# Refining a minibinder against a bacterial DUF2314 protein

The starting design is a 93-residue minibinder that rests two helices and their neighboring loops against a bacterial DUF2314 domain-containing protein. Every structure and outcome described here is a model's prediction, and none comes from an experiment.

Target sequence: MLSSAVARNDAFPDTFKIPSKERRSSLERGEAVQLLFDIETREAGKLIDRGIDRMWVIVIAVLPRGYQGVLDSDPGTAENLKLFRGDLIEFGPDHICKVDQPPEEFLKKEYGEYFQ

Starting binder sequence: MKEAIKELVELAKRIAEDNDIEEKNAKITIKIKGISINVLIEDTKDPDKRIVILIVKDKDGKVKVIVAASEDYDVGVGYFLVDRLKEIYNKIL

Computed backbone of the complex, before any changes:
Amino acid sequence: MLSSAVARNDAFPDTFKIPSKERRSSLERGEAVQLLFDIETREAGKLIDRGIDRMWVIVIAVLPRGYQGVLDSDPGTAENLKLFRGDLIEFGPDHICKVDQPPEEFLKKEYGEYFQ
Amino acid sequence: MKEAIKELVELAKRIAEDNDIEEKNAKITIKIKGISINVLIEDTKDPDKRIVILIVKDKDGKVKVIVAASEDYDVGVGYFLVDRLKEIYNKIL
Repeated sequence: MLSSAVARNDAFPDTFKIPSKERRSSLERGEAVQLLFDIETREAGKLIDRGIDRMWVIVIAVLPRGYQGVLDSDPGTAENLKLFRGDLIEFGPDHICKVDQPPEEFLKKEYGEYFQ
Repeated sequence: MKEAIKELVELAKRIAEDNDIEEKNAKITIKIKGISINVLIEDTKDPDKRIVILIVKDKDGKVKVIVAASEDYDVGVGYFLVDRLKEIYNKIL
């Protein structure tokens, strides 16, 4: 489950900075974003921890109100068995806390089904 | 080797920027010992923000990258940068 980067910026404006709304709303295919994943850790079905994993997603499609991307990180805990590198993630501009640019050759090599 | 170390420093600064450490405040320390490279990233403005990147070759010859951060500091490094760390490792060791 994704948490809001905007909400976290509103709560901690001096220590958690995010890109402008314009930047977060104008991403293109091949750009990478860092998202905040709300992850639960369970032991024998009992919730024992809950935290945020910061993971990277590469944009593969621009949608009318957001983006679809491919997960380019491993989950932080073994108990998060629902997320794997390569999974498709839908997200919006309000989820984005960082933007970066993978090399074109990496995109073609590792995600060739989406990039030529 | 000298060029590869410069590449590693620049990559470490990029990782710092990606994780709330401004490049101008990032202190990068690199130690090479045996088959491992240890990269320490510290925020000169916030002692609670530290990132450790350990790059090591296992018995099968595969390069592994382990990223750890100080307590209560959320850090993420995507495979697109992990891949570059592995490439740089092979230039150094």

From the binder's first helix, R14 forms a salt bridge with target D100, D18 lies against target W56, and N19 hydrogen-bonds to target Q34. Just beyond that helix, binder D20 pairs with target R54 and K98. In another binder loop, D74 pairs with target R8, and the G76 backbone hydrogen-bonds to target W56.

The binder's second helix lays Y79 along the target's D72 to D74 loop and settles F80 among target A32, W56, D100, P102 and F106. Binder D83 adds a salt bridge to target K109. Each step tests a substitution on the current lead, the best design so far.

## 1. F to W at position 80

This substitution is predicted to diminish binding. Tryptophan keeps the phenylalanine's packing partners, reaches target P103 and hydrogen-bonds to target D100. However, the backbones of binder residues 79 and 80 each lose a hydrogen bond to target D72. The larger ring may shift the second helix away from that loop. The starting design remains the current lead.

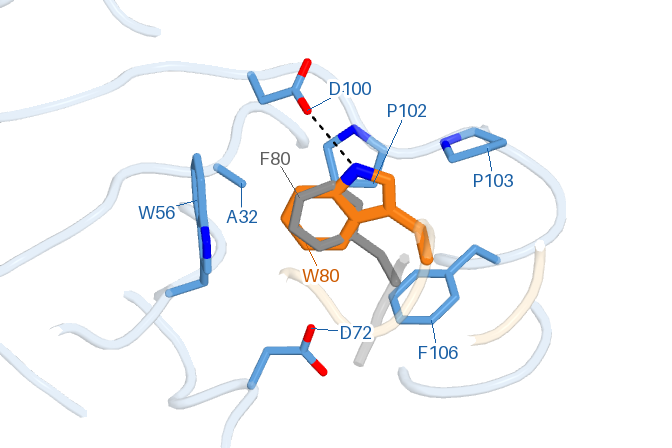
F to W at position 80, with the old side chain in gray, the new one in orange, and target residues including W56, D72 and P103 in blue. In every panel, a dashed line is a polar contact in that particular model; the description keeps to bonds found in a majority of the models.

## 2. L to Q at position 81

The calculation favors glutamine here. Leucine, on the second helix, only grazes target D100, and glutamine makes similarly light contact with target W56 and D100.

The clearer changes are elsewhere. Binder R14 now leans on target D100 and moves its hydrogen bond from the backbone of target Q101 to that of V99, while the binder's V77 backbone bonds to target S73. Removing the branched leucine may let the surrounding interface settle. Q81 is carried forward.

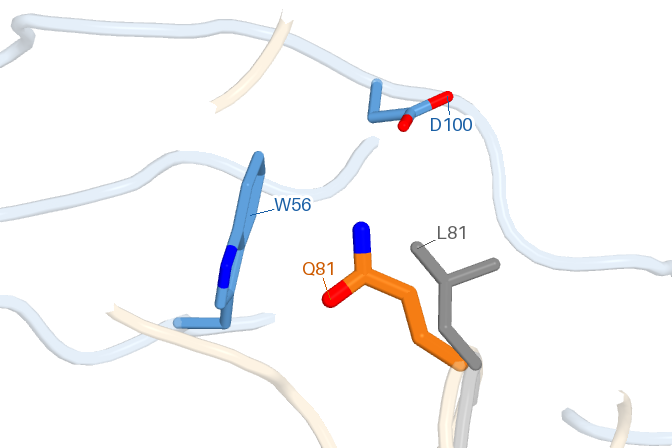
L to Q at position 81, beside target W56 and D100.

## 3. F to W at position 80, with Q81 present

On the new lead, tryptophan is strongly disfavored by the calculation. The ring adds packing against target D72 and P103, but the residue's backbone hydrogen bond to D72 disappears again. So do the contacts that binder R14 and V77 gained in step 2. A larger side chain can touch more of the target while apparently unseating its neighbors, and F80 stays.

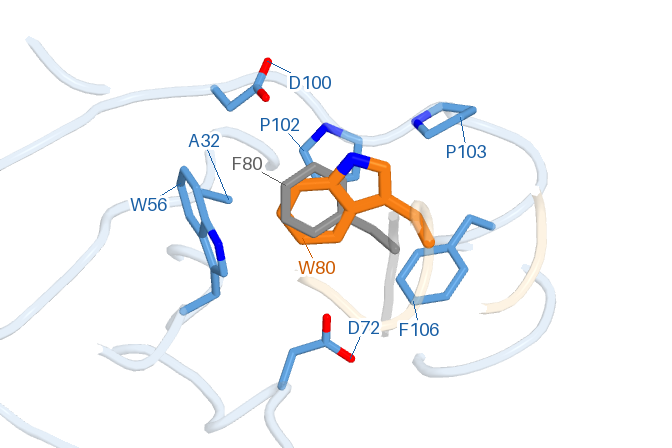
F to W at position 80, among target A32, W56, D72, P103 and F106.

## 4. Q to M at position 81

Methionine leaves predicted binding about the same. It only brushes target D100. Binder R84 gains contact with target P103, while binder V77 loses its bond to target S73.

Since a nonpolar residue does as well as glutamine, polarity is unlikely to explain step 2. Both side chains are flexible and unbranched, which may matter more. The current lead keeps Q81.

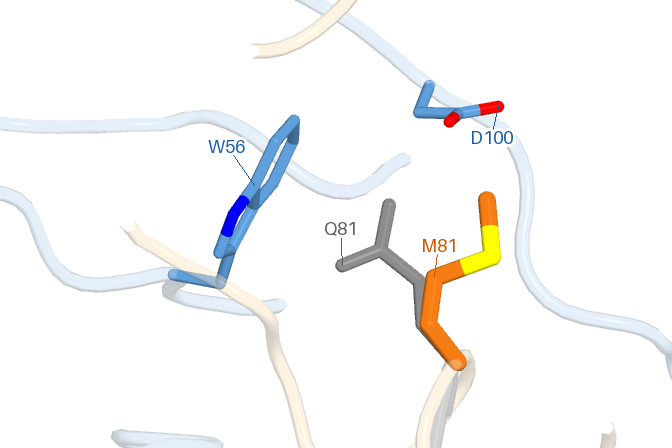
Q to M at position 81, near target W56 and D100.

## 5. N to F at position 19

Phenylalanine at this first-helix position is predicted to diminish binding. The asparagine's hydrogen bond to target Q34 is lost, and the ring hardly reaches target R54. The binder's G76 backbone also gives up a bond to Q34 and gains one to the R54 backbone. A small polar group seems better suited to the target's glutamine than a ring with little to rest on, so N19 is retained.

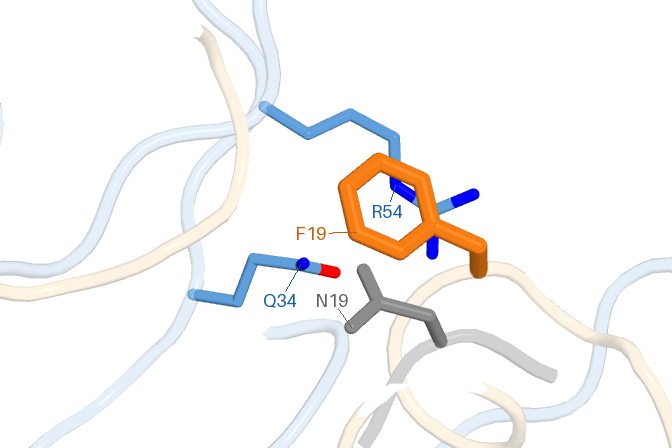
N to F at position 19, with target Q34 and R54.

## 6. R to G at position 14

The calculation disfavors this substitution. Arginine lies against target D100, pairs with its charge and hydrogen-bonds to the target's V99 backbone, whereas glycine makes no lasting contact. Those losses probably explain the result, and glycine's flexibility may also loosen the first helix. R14 stays.

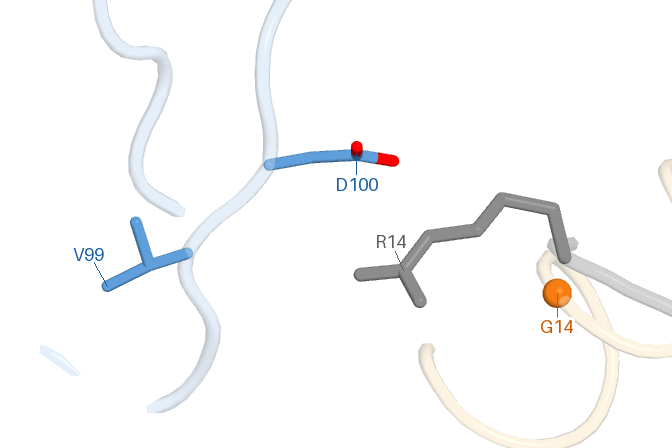
R to G at position 14, opposite target V99 and D100.

## 7. D to P at position 18

Proline is predicted to diminish binding sharply. In the current lead, the aspartate rests on target W56 and D100, and its backbone hydrogen-bonds to target Q34. The variant cannot be placed reliably on the target, so its contacts are unknown. Proline restricts the backbone and lacks an amide hydrogen, which could distort the end of the first helix. It is not kept.

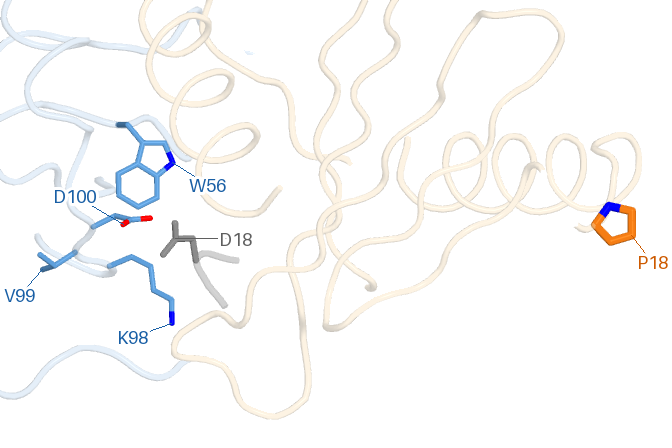
D to P at position 18, laid onto the earlier design's pose beside target W56, K98, V99 and D100.

## 8. G to D at position 78

This loop substitution is heavily disfavored by the calculation. Glycine just skims target W56, D72 and S73, and with aspartate no dependable binding arrangement emerges. There may be too little room for a side chain, particularly one that shares the negative charge of target D72. The loop could also need glycine's backbone freedom. G78 remains.

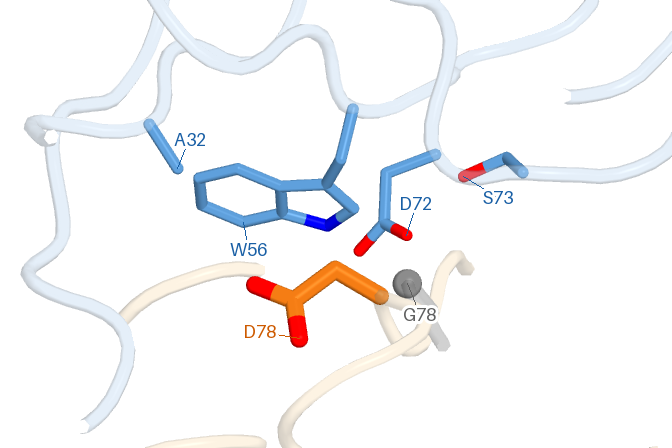
G to D at position 78, superimposed on the earlier design's pose with target A32, W56, D72 and S73.

## 9. V to D at position 77

Aspartate here is predicted to diminish binding greatly. The valine's contact is a backbone hydrogen bond to target S73, and the variant's placement is uncertain, so the contacts do not explain the size of the loss. One possibility is that valine helps shape the loop in a way that a charged residue cannot. The current lead is unchanged.

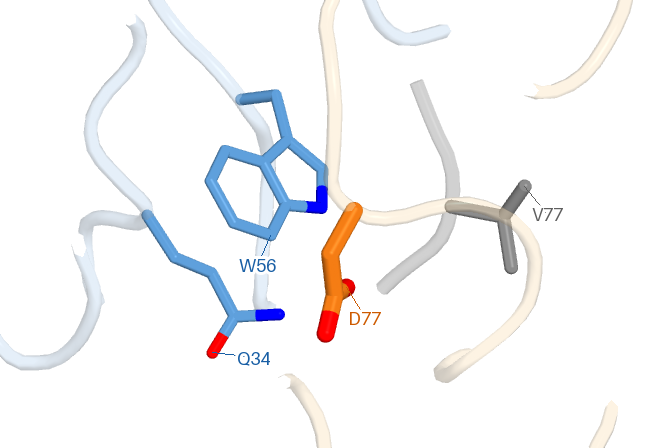
V to D at position 77, overlaid on the earlier design's pose near target Q34 and W56.

## 10. D to Q at position 18

Glutamine at this position is predicted to boost binding. The aspartate holds a negative charge close to target D100, while the neutral glutamine hydrogen-bonds to that same residue. Packing on target W56 and the backbone bond to target Q34 persist, and the backbone now also bonds to target R54.

Elsewhere, binder D20 gains contact with target F16 and binder D74 forms a salt bridge with target R54, although binder R14 loses its packing on D100 and its bond to target V99. Replacing repulsion with a hydrogen bond is the likeliest source of the gain. Q18 joins Q81 in the current lead.

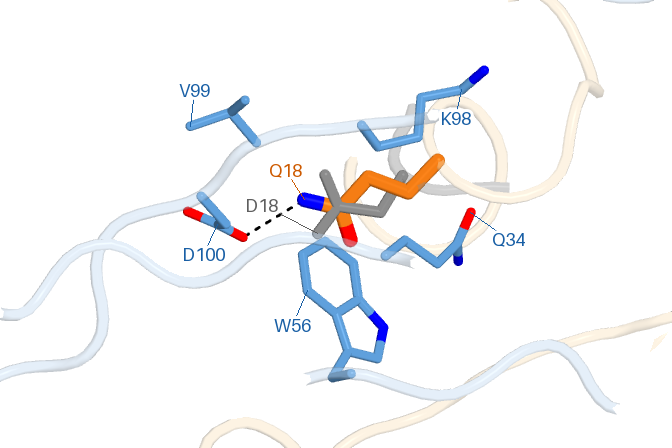
D to Q at position 18, with target Q34, W56 and D100.

## 11. F to N at position 80

The calculation strongly disfavors asparagine. It preserves the backbone bond to target D72 and still touches target P102 and F106, but no longer reaches A32, W56 or D100. A small polar side chain probably leaves this largely nonpolar patch underfilled. Together with the tryptophan results, this suggests that phenylalanine is close to the size the site accepts, and F80 is kept.

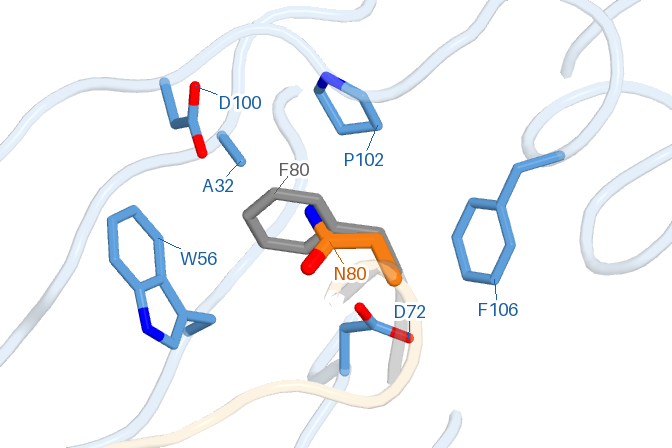
F to N at position 80, surrounded by target A32, W56, D100, P102 and F106.

## 12. D to E at position 74

Predicted binding is essentially unchanged by the longer acid. Glutamate keeps the salt bridge with target R8 and the packing on target R54. It loses the salt bridge to R54 but gains contact with target I52. The trade appears even, and the binder retains D74.

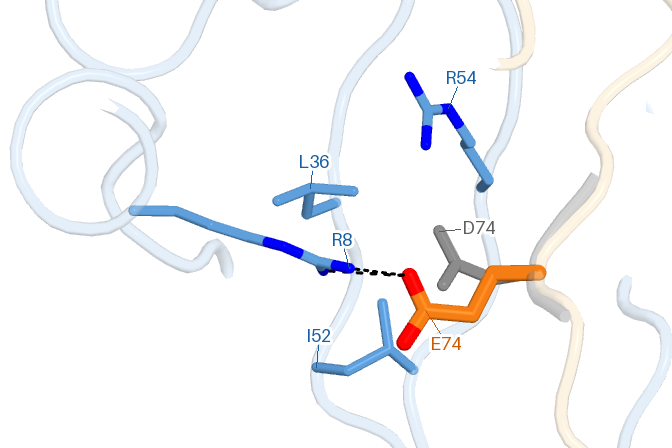
D to E at position 74, near target R8, I52 and R54.

## 13. Y to R at position 79

Arginine is predicted to diminish binding by a wide margin. It keeps the backbone bonds to target D72 and forms salt bridges with target D72 and E110. It also gives up the tyrosine's contacts with target S73 and D74 and brings a positive charge near target R85, while binder V77 loses its bond to S73. Repulsion and a disturbed loop may outweigh the new salt bridges. Y79 stays.

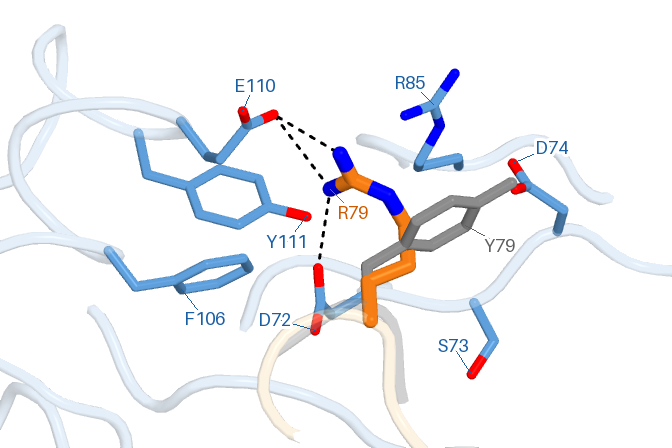
Y to R at position 79, among target D72, S73, D74, R85 and E110.

## 14. Y to N at position 79

The calculation is about neutral on asparagine. Like arginine, it loses the ring's contacts with target S73 and D74, so that loss alone is unlikely to explain step 13. It keeps the backbone bonds to target D72, adds a side-chain bond to that residue's backbone, and touches target R85 without bringing a charge. The ring therefore seems dispensable, though the current lead keeps Y79.

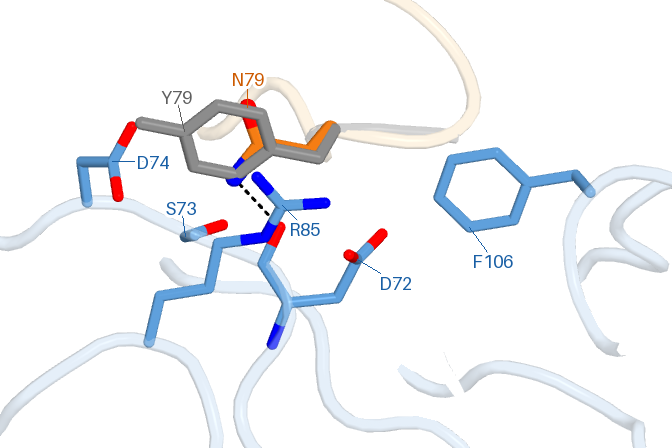
Y to N at position 79, alongside target D72, S73, D74 and R85.

## 15. T to K at position 44

This substitution makes no appreciable difference to predicted binding. Neither threonine nor lysine holds a contact with the target from this binder loop, so the added charge presumably has little to act on. T44 is left in place.

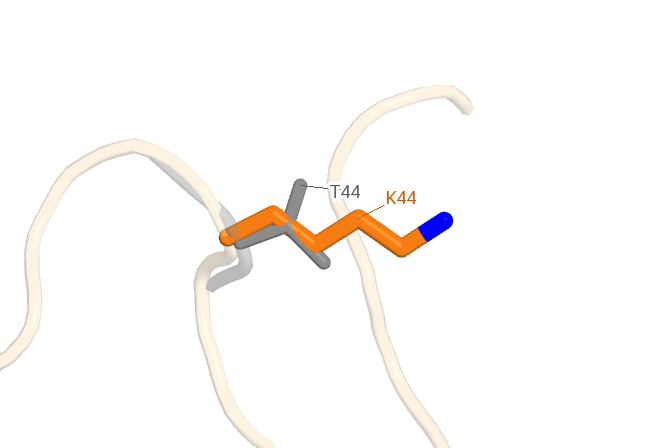
T to K at position 44, with no target residue close enough to be drawn.

## 16. D to T at position 74

Threonine is neither favored nor disfavored by the calculation. The salt bridges with target R8 and R54 vanish, but the new side chain hydrogen-bonds to the backbone of target I52 and rests against target D53 and R54. With aspartate, glutamate and threonine performing alike, a negative charge appears optional here. The current lead keeps D74.

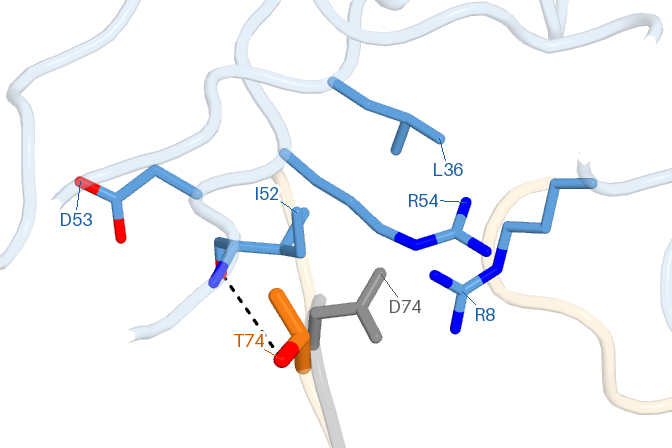
D to T at position 74, with target R8, I52, D53 and R54.

## 17. D to N at position 20

The calculation disfavors this exchange of an acid for its amide. Aspartate forms salt bridges with target R54 and K98 and lies against target F16, whereas asparagine manages only a hydrogen bond to R54. Binder Q18 and D74 also lose some contact with R54. Because the side chains are so similar in size, the missing charge is the probable cause. D20 is retained.

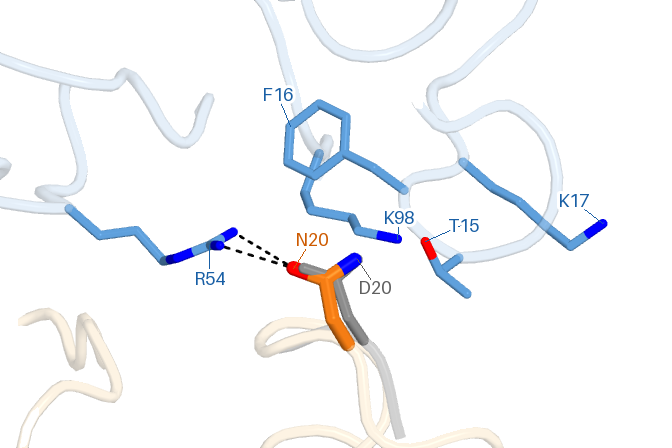
D to N at position 20, beside target F16, R54 and K98.

## The resulting design

The best design overall carries L to Q at position 81 and D to Q at position 18. The calculation strongly favors it over the starting design, and its interface is predicted with confidence. In this model, binder Q18 hydrogen-bonds to target D100, and binder Q81 now hydrogen-bonds to target W56.

Final binder sequence: MKEAIKELVELAKRIAEQNDIEEKNAKITIKIKGISINVLIEDTKDPDKRIVILIVKDKDGKVKVIVAASEDYDVGVGYFQVDRLKEIYNKIL

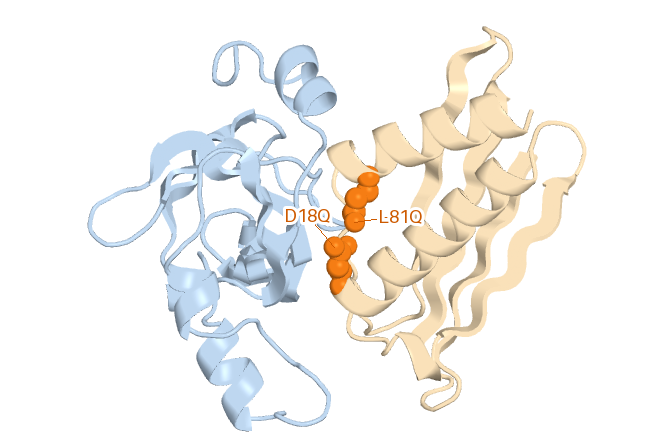
The whole final complex, with the target in pale blue, the binder in pale orange, and the substituted side chains Q18 and Q81 as orange spheres.

## What this target wants from a binder

The predictions favor phenylalanine at binder position 80, filling the patch around target A32, W56, P102 and F106 while the backbone at positions 79 and 80 bonds to target D72. Neutral tyrosine or asparagine serves at binder position 79, and unbranched glutamine or methionine at 81. The preceding loop does best with V77 and G78 left intact.

Around the binder's first helix, the predictions favor matching the target's polar groups: arginine at 14 and neutral glutamine at 18 near target D100, asparagine at 19 for target Q34, and a negative charge at 20 for target R54 and K98. Binder positions 44 and 74 tolerate the substitutions tested.

The changes to avoid, by these calculations, are tryptophan or asparagine at binder position 80, arginine at 79, aspartate at 77 or 78, proline at 18, glycine at 14, a bulky ring at 19, and loss of the charge at 20.